# Fitting a nanobody to a Rhizobium DUF982 protein

How can a binder cover a surface where leucine, methionine and tryptophan lie among charged and polar side chains? It has to bury the oily groups while leaving their neighbors access to water or a new hydrogen-bond partner. That was the problem at this largely helical site on a DUF982 domain-containing protein from Rhizobium.

Target sequence: MEWDTPIEFDPVILMFHDPDRLLSVRTAIGAANALMKEFPCDDGEEFLAAIKVCLDVVQGNAAPGELRAAIIRAAAEAGITAIAVLH

Starting nanobody: EVQLVESGGGLVQPGRSLTLSCAASGFTVSRALLGWYRQAPGKQRELVAAILARLSTYADSVKGRFTISRDNAKNSIYLQMNSLRPEDTALYYCAAQIDPDTGRAYWGQGTQVTVSS

In silico complex, binder last:
């Protein structure tokens, strides 16, 4: 487990409003920061599931792709448009 | 300047308890990914426990014995270590991931925990 080495996945672009901005999420740390600092609520079912997957990934108990999927679901729950970037 | 300062380590007998503390400055612990790592001589550093939002994760070897917690008012995190075993002997580090652009983790200097008869 090396927090100094990014744990990467194929990017997801999150689209926010007020103001309009785009955030590219491609690492476990980037996902954790987006969830904690950019999401409008911290108590949704998919939000909490994404937090759990962040922790599982940094612990080495889940694959990075599971986190990518989890943040897409959390974004959908929060009304945030997520654009999955293909390989 | 980001700083993490660990304290609370020491020499204890097997079966006893210790509480490690990590005082943070230069950032707010409430919204950060924080954890405790440990490194025994000759081994790679391993993640012992981490906390993000209100959820925590633990290494299998410490589940049920260790508890990570956060005190936002004191800008600190803690590791409660119960039922200590000789294999828990290590240098324990507090760590934080707060910069997604660089991926850089911030580390304390560590506090030694020695579990021995």
């Amino acid at each position: 487990m090396e927090w100094d080495t990014p744990i990467e996945f194929d990017p997801v672009i999150l689209m926010f409003h007020d103001p309009d901005r785009l955030l590219s999420v491609r690492t476990a740390i980037g996902a954790a920061n987006a969830l904690m600092k950019e999401f409008p609520c911290d108590d949704g079912e998919e939000f909490l599931a994404a937090i759990k997957v962040c922790l599982d990934v940094v612990q080495g108990n889940a694959a990075p792709g599971e986190l990518r999927a989890a943040i897409i679901r959390a974004a959908a729950e929060a009304g945030i448009t997520a654009i999955a970037v293909l390989h | 300047e980001v700083q993490l300062v660990e304290s609370g380590g020491g020499l204890v007998q097997p079966g006893r308890s210790l509480t490690l503390s990590c005082a943070a400055s230069g950032f707010t612990v409430s919204r950060a990914l924080l954890g405790w790592y440990r490194q025994a001589p000759g081994k790679q550093r391993e993640l012992v426990a981490a906390i993000l939002a209100r959820l925590s994760t633990y290494a299998d070897s410490v589940k049920g014995r260790f508890t990570i917690s956060r005190d936002n008012a004191k800008n600190s995190i803690y590791l409660q270590m119960n039922s200590l075993r000789p294999e828990d002997t290590a240098l324990y580090y507090c760590a934080a991931q707060i910069d997604p652009d660089t991926g850089r983790a911030y580390w304390g200097q560590g506090t030694q925990v020695t579990v021995s008869s």

All structures and binding effects here came from computed models, not measurements. Residues are numbered sequentially along each chain rather than by an antibody scheme, and CDR1 to CDR3 are the nanobody's binding loops. Each mutant was made from the best design so far and compared with it.

## Ala96→Ser

The binder's Ala96, in CDR3, grazed target Trp3. When serine was modeled there, the complex was essentially unaffected, and alanine stayed. Serine made the same faint contact, so its hydroxyl apparently added little.

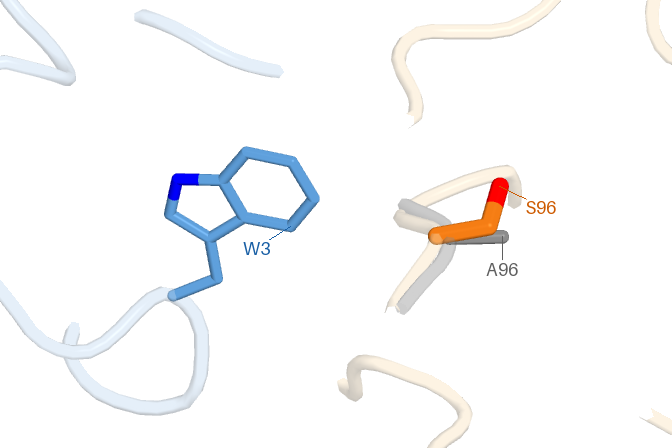
Ala96→Ser beside target Trp3, with the old side chain gray, the new one orange and target residues blue. The close-ups each come from a single predicted structure, whose polar contacts are dashed; some don't hold up in repeat predictions, and the text doesn't count them.

## Thr57→Tyr

Thr57 in CDR2 rested against target Leu55 and Gln59. With tyrosine, the prediction was a far looser binder, and the mutant was dropped. No reliable pose emerged, perhaps because the ring was too large to fit against the helix.

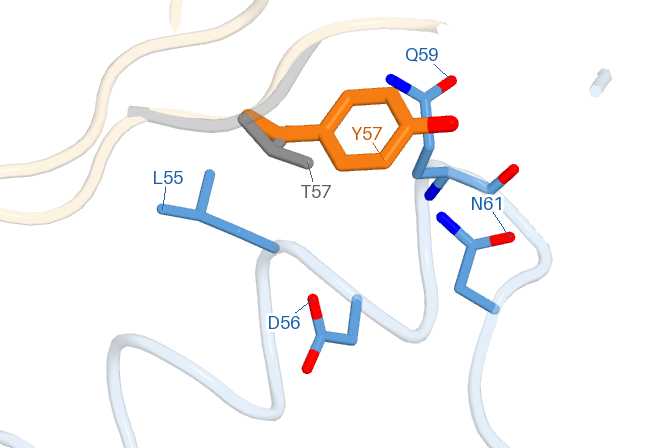
Thr57→Tyr laid onto the earlier design's pose, with target Leu55, Asp56, Gln59 and Asn61.

## Leu55→Ile

The binder's own Leu55, in CDR2, lay against target Ile51 and Lys52. The computed verdict was that isoleucine left binding about unchanged, so leucine remained. Isoleucine additionally reached target Leu48 and Leu55, but binder Arg31 lost its hydrogen bonds to the target backbone, possibly canceling the gain.

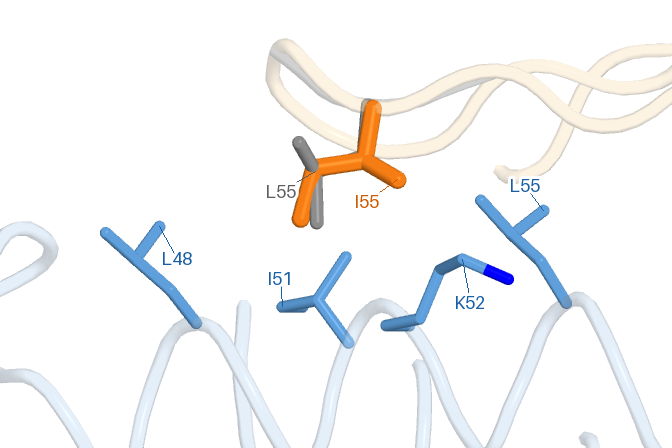
Leu55→Ile among target Leu48, Ile51, Lys52 and Leu55.

## Gly35→Phe, Leu55→Val and Tyr58→Arg

Gly35 in CDR1 skimmed target Trp3. In CDR2, Leu55 met target Ile51 and Lys52, and the Tyr58 backbone hydrogen-bonded to target Gln59. Owing to these substitutions, the predicted complex weakened greatly, and none was kept. The pose was uncertain. Crowding by phenylalanine was plausible, but any of the three could have contributed.

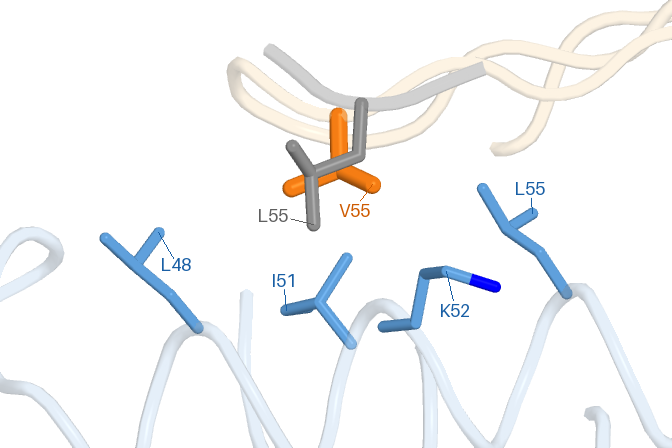
Leu55→Val with target Leu48, Ile51, Lys52 and Leu55.

## Arg104→Lys

Arg104 in CDR3 only brushed target Asp4. Lysine was binding-neutral in the prediction and was not adopted. It found no steady partner, suggesting that this side chain contributed little directly.

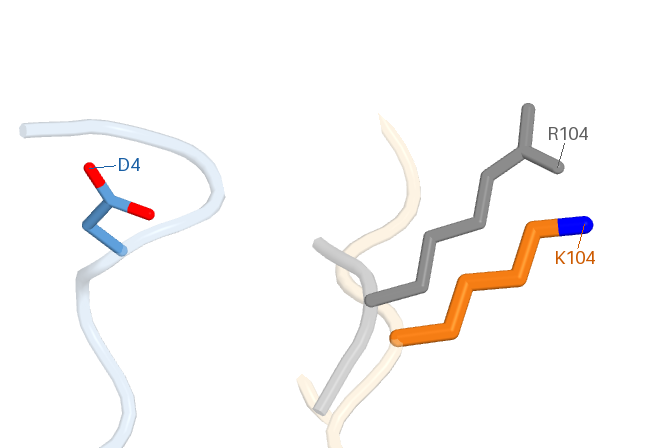
Arg104→Lys near target Asp4.

## Arg54→Glu and Ala105→Lys

Arg54 in CDR2 leaned on target Leu48. Ala105 in CDR3 touched target Trp3 and made a backbone hydrogen bond to target Asp4. When both substitutions were modeled, the complex was severely destabilized, and they were discarded. No trustworthy pose resulted. Glutamate may have been repelled by target Asp42 and Asp43, or lysine may have crowded the tryptophan.

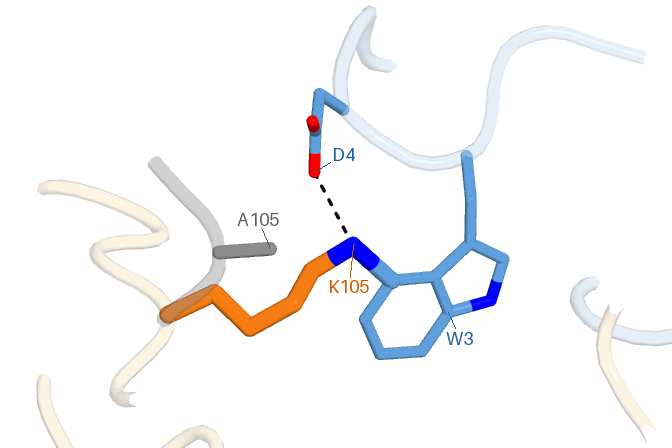
Ala105→Lys beside target Trp3 and Asp4.

## Ser30→Gly and Arg54→Phe

Ser30 in CDR1 lightly touched target Met36, while binder Arg54 contacted target Leu48. The pair was predicted to bind far more loosely and was set aside. The nanobody could not be placed with confidence. Losing a positive charge near the target's aspartates was one possible cause, and a floppier CDR1 another.

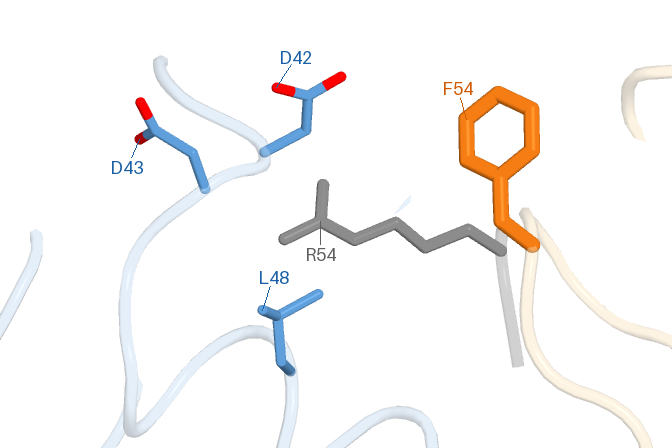
Arg54→Phe with target Asp42, Asp43 and Leu48.

## Ile98→His and Gly103→Asp

In CDR3, Ile98 grazed target Asn33 and Lys37, and Gly103 grazed target Trp3 and Asp4. The models suggested that the pair strengthened binding, making this the best design so far. His98 formed a backbone hydrogen bond with target Lys37, and Asp103 hydrogen-bonded to target Thr27. These polar links probably anchored the loop, though neither substitution was tested alone.

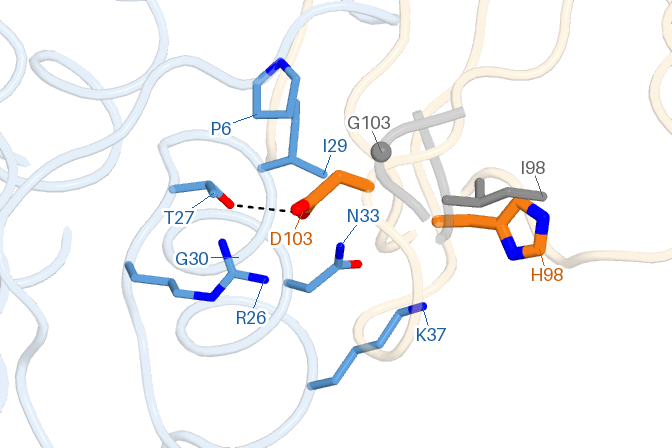
Gly103→Asp and Ile98→His with target residues including Thr27, Gly30, Asn33 and Lys37.

## Leu33→Phe

Leu33 in CDR1 sat against target Trp3. Owing to phenylalanine, the modeled complex weakened, so leucine stayed. The ring touched target Trp3, Ile29, Ala32, Cys54, Leu55 and Val58. Broader contact need not mean a better fit, and the rigid ring may have overfilled this space.

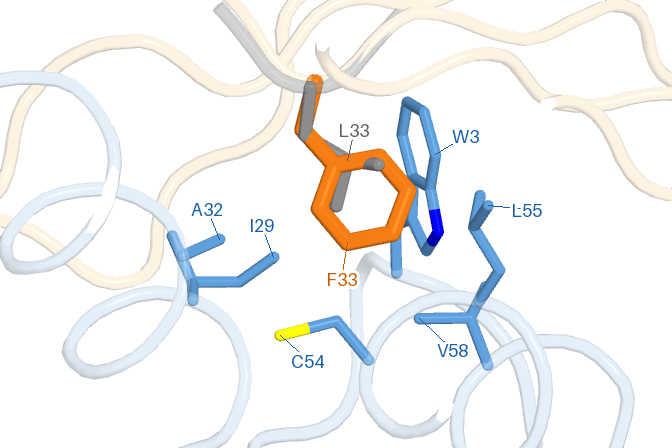
Leu33→Phe among target Trp3, Ile29, Ala32, Cys54, Leu55 and Val58.

## Ser30→Trp and Arg54→Leu

Binder Ser30 still skimmed target Met36, while binder Arg54 touched target Leu48 and now hydrogen-bonded to the backbone of target Asp42. The pair was a large predicted loss for binding and was rejected. Trp30 gained no real contact, Leu54 had no steady partner, and binder Arg31 came away from target Met36. Removing Arg54 may have mattered, but so may the bulky tryptophan.

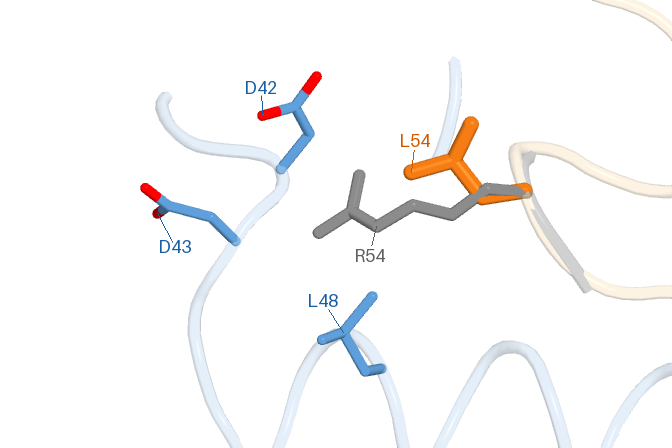
Arg54→Leu with target Asp42, Asp43 and Leu48.

## Asp103→Ser

Asp103 in CDR3 hydrogen-bonded to target Thr27. When serine was modeled, the complex was about as stable, and aspartate was retained. Serine settled against target Pro6 instead, implying that the negative charge was dispensable.

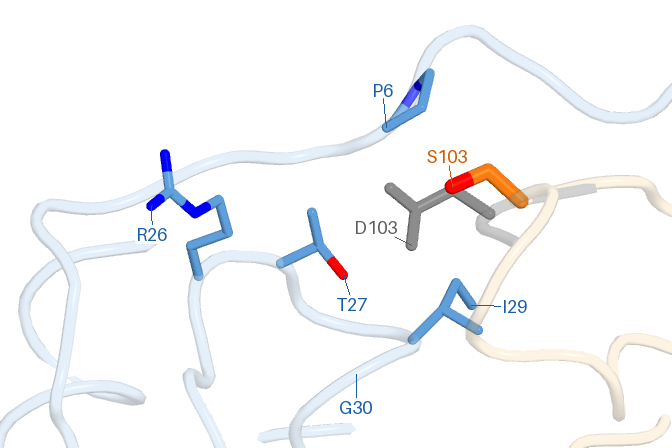
Asp103→Ser with target Pro6, Arg26, Thr27, Ile29 and Gly30.

## Ser56→Arg

Ser56 in CDR2 made glancing contact with target Leu55. The prediction for arginine was a looser binder, so serine stayed. Arginine gained nothing locally, and binder Ala105 lost its backbone hydrogen bond to target Asp4, hinting that the long side chain shifted the pose.

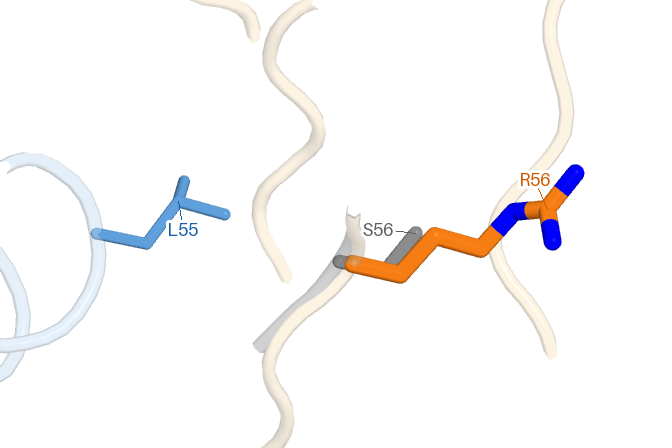
Ser56→Arg beside target Leu55.

## Arg31→Lys

Arg31 in CDR1 lay along target Met36 and Lys37 and hydrogen-bonded to their backbone. The computed verdict was that lysine strengthened binding, and this became the best design so far. Lysine kept the packing but lost the hydrogen bonds, so the contacts did not explain the gain.

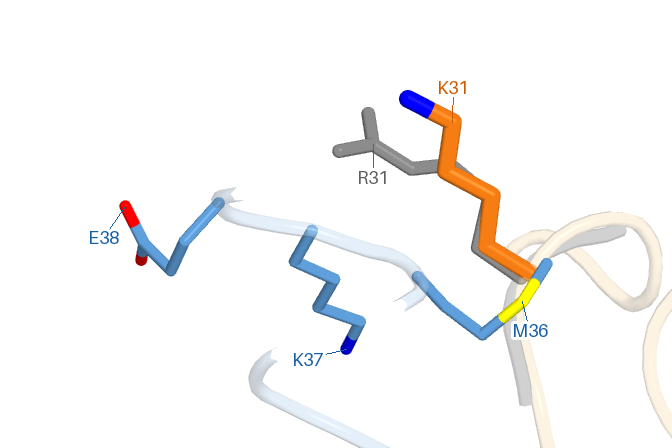
Arg31→Lys with target Met36, Lys37 and Glu38.

## Leu55→Gly

Binder Leu55 still covered target Ile51 and Lys52. With glycine in its place, the predicted complex weakened sharply, and the mutant was dropped. No dependable pose remained. Since isoleucine had been tolerated, the position probably needed hydrophobic bulk, although glycine could also have loosened the loop.

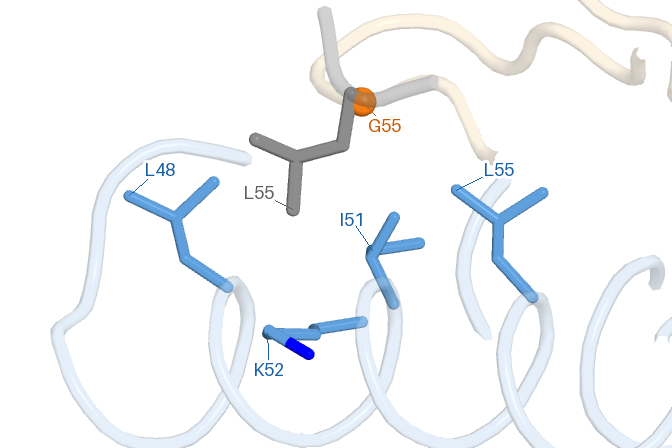
Leu55→Gly laid onto the earlier design's pose, with target Leu48, Ile51, Lys52 and Leu55.

## Ala53→Gly and Ser56→Thr

In CDR2, Ala53 nestled against target Met36 and Ile51, and Ser56 brushed target Leu55. The pair was predicted to be binding-neutral and was not carried forward. Gly53 gave up most of that packing, and Thr56 remained peripheral. A new salt bridge between binder Arg54 and target Asp42 may have compensated.

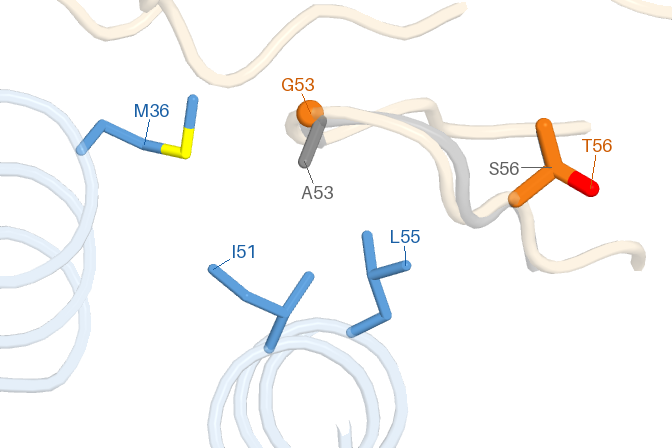
Ala53→Gly and Ser56→Thr with target Met36, Ile51 and Leu55.

## Thr57→Ser, Asp101→Tyr and Ala105→Ser

Binder Thr57 touched target Leu55. In CDR3, Asp101 had no steady partner, and Ala105 contacted target Trp3 and Asp4. When the trio was modeled, the complex was destabilized, and none was kept. Ser57 hydrogen-bonded to target Gln59, Tyr101 reached target Leu23, and Ser105 bonded to target Asp4 but left the tryptophan. That lost packing may have outweighed the additions, though the effects could not be separated.

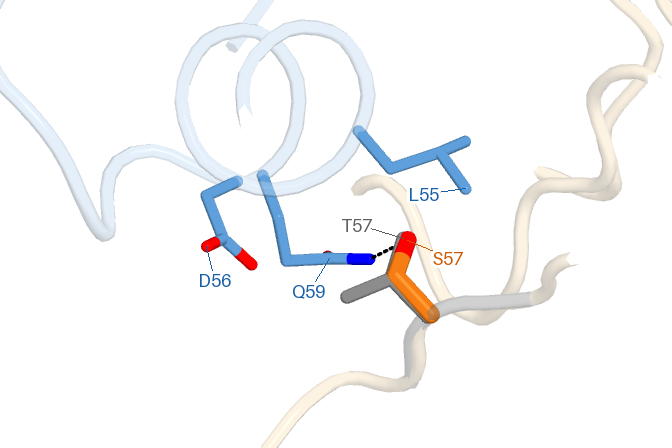
Thr57→Ser with target Leu55, Asp56 and Gln59.

## Ala50→Leu

Ala50 in CDR2 only just reached target Trp3 and Leu55. Leucine was a predicted loss for binding, so alanine stayed. Leu50 pressed against target Leu55 and Val58, but in the binder's framework, Leu47 lost target Val58 and Tyr37 lost its hydrogen bond to the backbone of target Met1. The larger side chain seemingly displaced useful contacts.

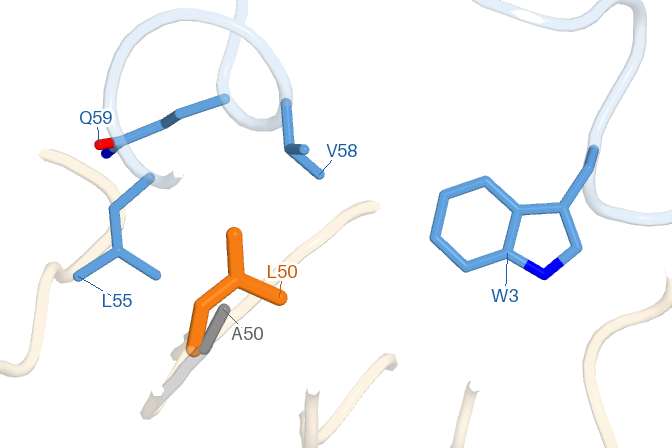
Ala50→Leu with target Trp3, Leu55, Val58 and Gln59.

## Ala53→Gly, Thr57→Ser and Gln97→Ser

In CDR2, Ala53 met target Met36 and Ile51, and Thr57 met target Leu55. Gln97 in CDR3 rested on target Ile29. Together the substitutions gave a binder predicted to be tighter than the best design so far, and all were kept. Ser57 hydrogen-bonded to target Gln59 and Ser97 to target Asn33, while Gly53 only grazed target Met36. Binder Leu33 also gained target Ile29 and Ala32. Smaller side chains may have let the surfaces settle together, but no single substitution could be credited.

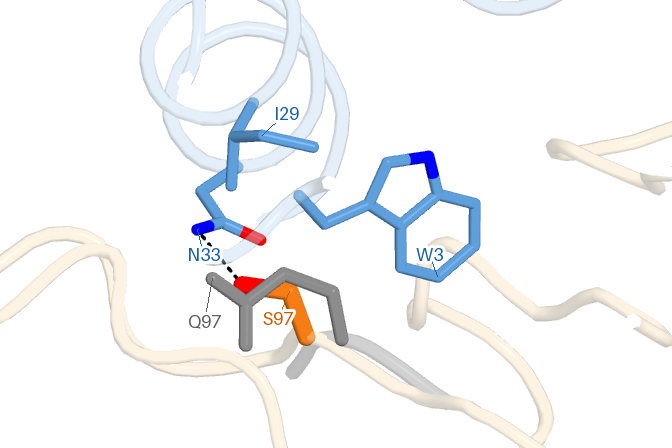
Gln97→Ser with target Trp3, Ile29 and Asn33.

## What this target wants

The overall best design combined Arg31→Lys, Ala53→Gly, Thr57→Ser, Gln97→Ser, Ile98→His and Gly103→Asp. It was predicted to bind far better than the starting nanobody, with a confidently modeled interface.

Final sequence: EVQLVESGGGLVQPGRSLTLSCAASGFTVSKALLGWYRQAPGKQRELVAAILGRLSSYADSVKGRFTISRDNAKNSIYLQMNSLRPEDTALYYCAASHDPDTDRAYWGQGTQVTVSS

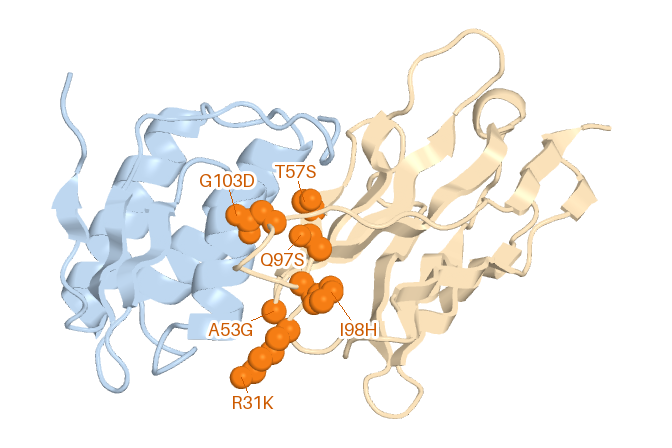
The whole final complex, with the target pale blue, the binder pale orange and side chains that differ from the start as orange spheres.

The predictions favored a snug hydrophobic center. Binder Leu33, Tyr37, Ala95 and Ala105 surrounded target Trp3, while binder Leu47, Leu52 and Leu55 covered the helical surface, including target Met36, Ile51 and Val58. Either leucine or isoleucine suited binder position 55.

Around that center, they favored lysine at binder position 31 and, in combination with other changes, small polar side chains at 57 and 97 to bond with target Gln59 and Asn33. Binder His98, Asp99 and Asp103 also hydrogen-bonded to target Asn33, and salt bridges joined binder Arg45 to target Glu2 and binder Asp101 to target Arg21.

The predictions disfavored much bulkier residues at binder positions 33, 50, 56 and 57, and glycine at 55. They also argued for keeping binder Arg54 and Ala105, with less certainty: both were only ever replaced alongside other residues, and Arg54 was not among the final contacts.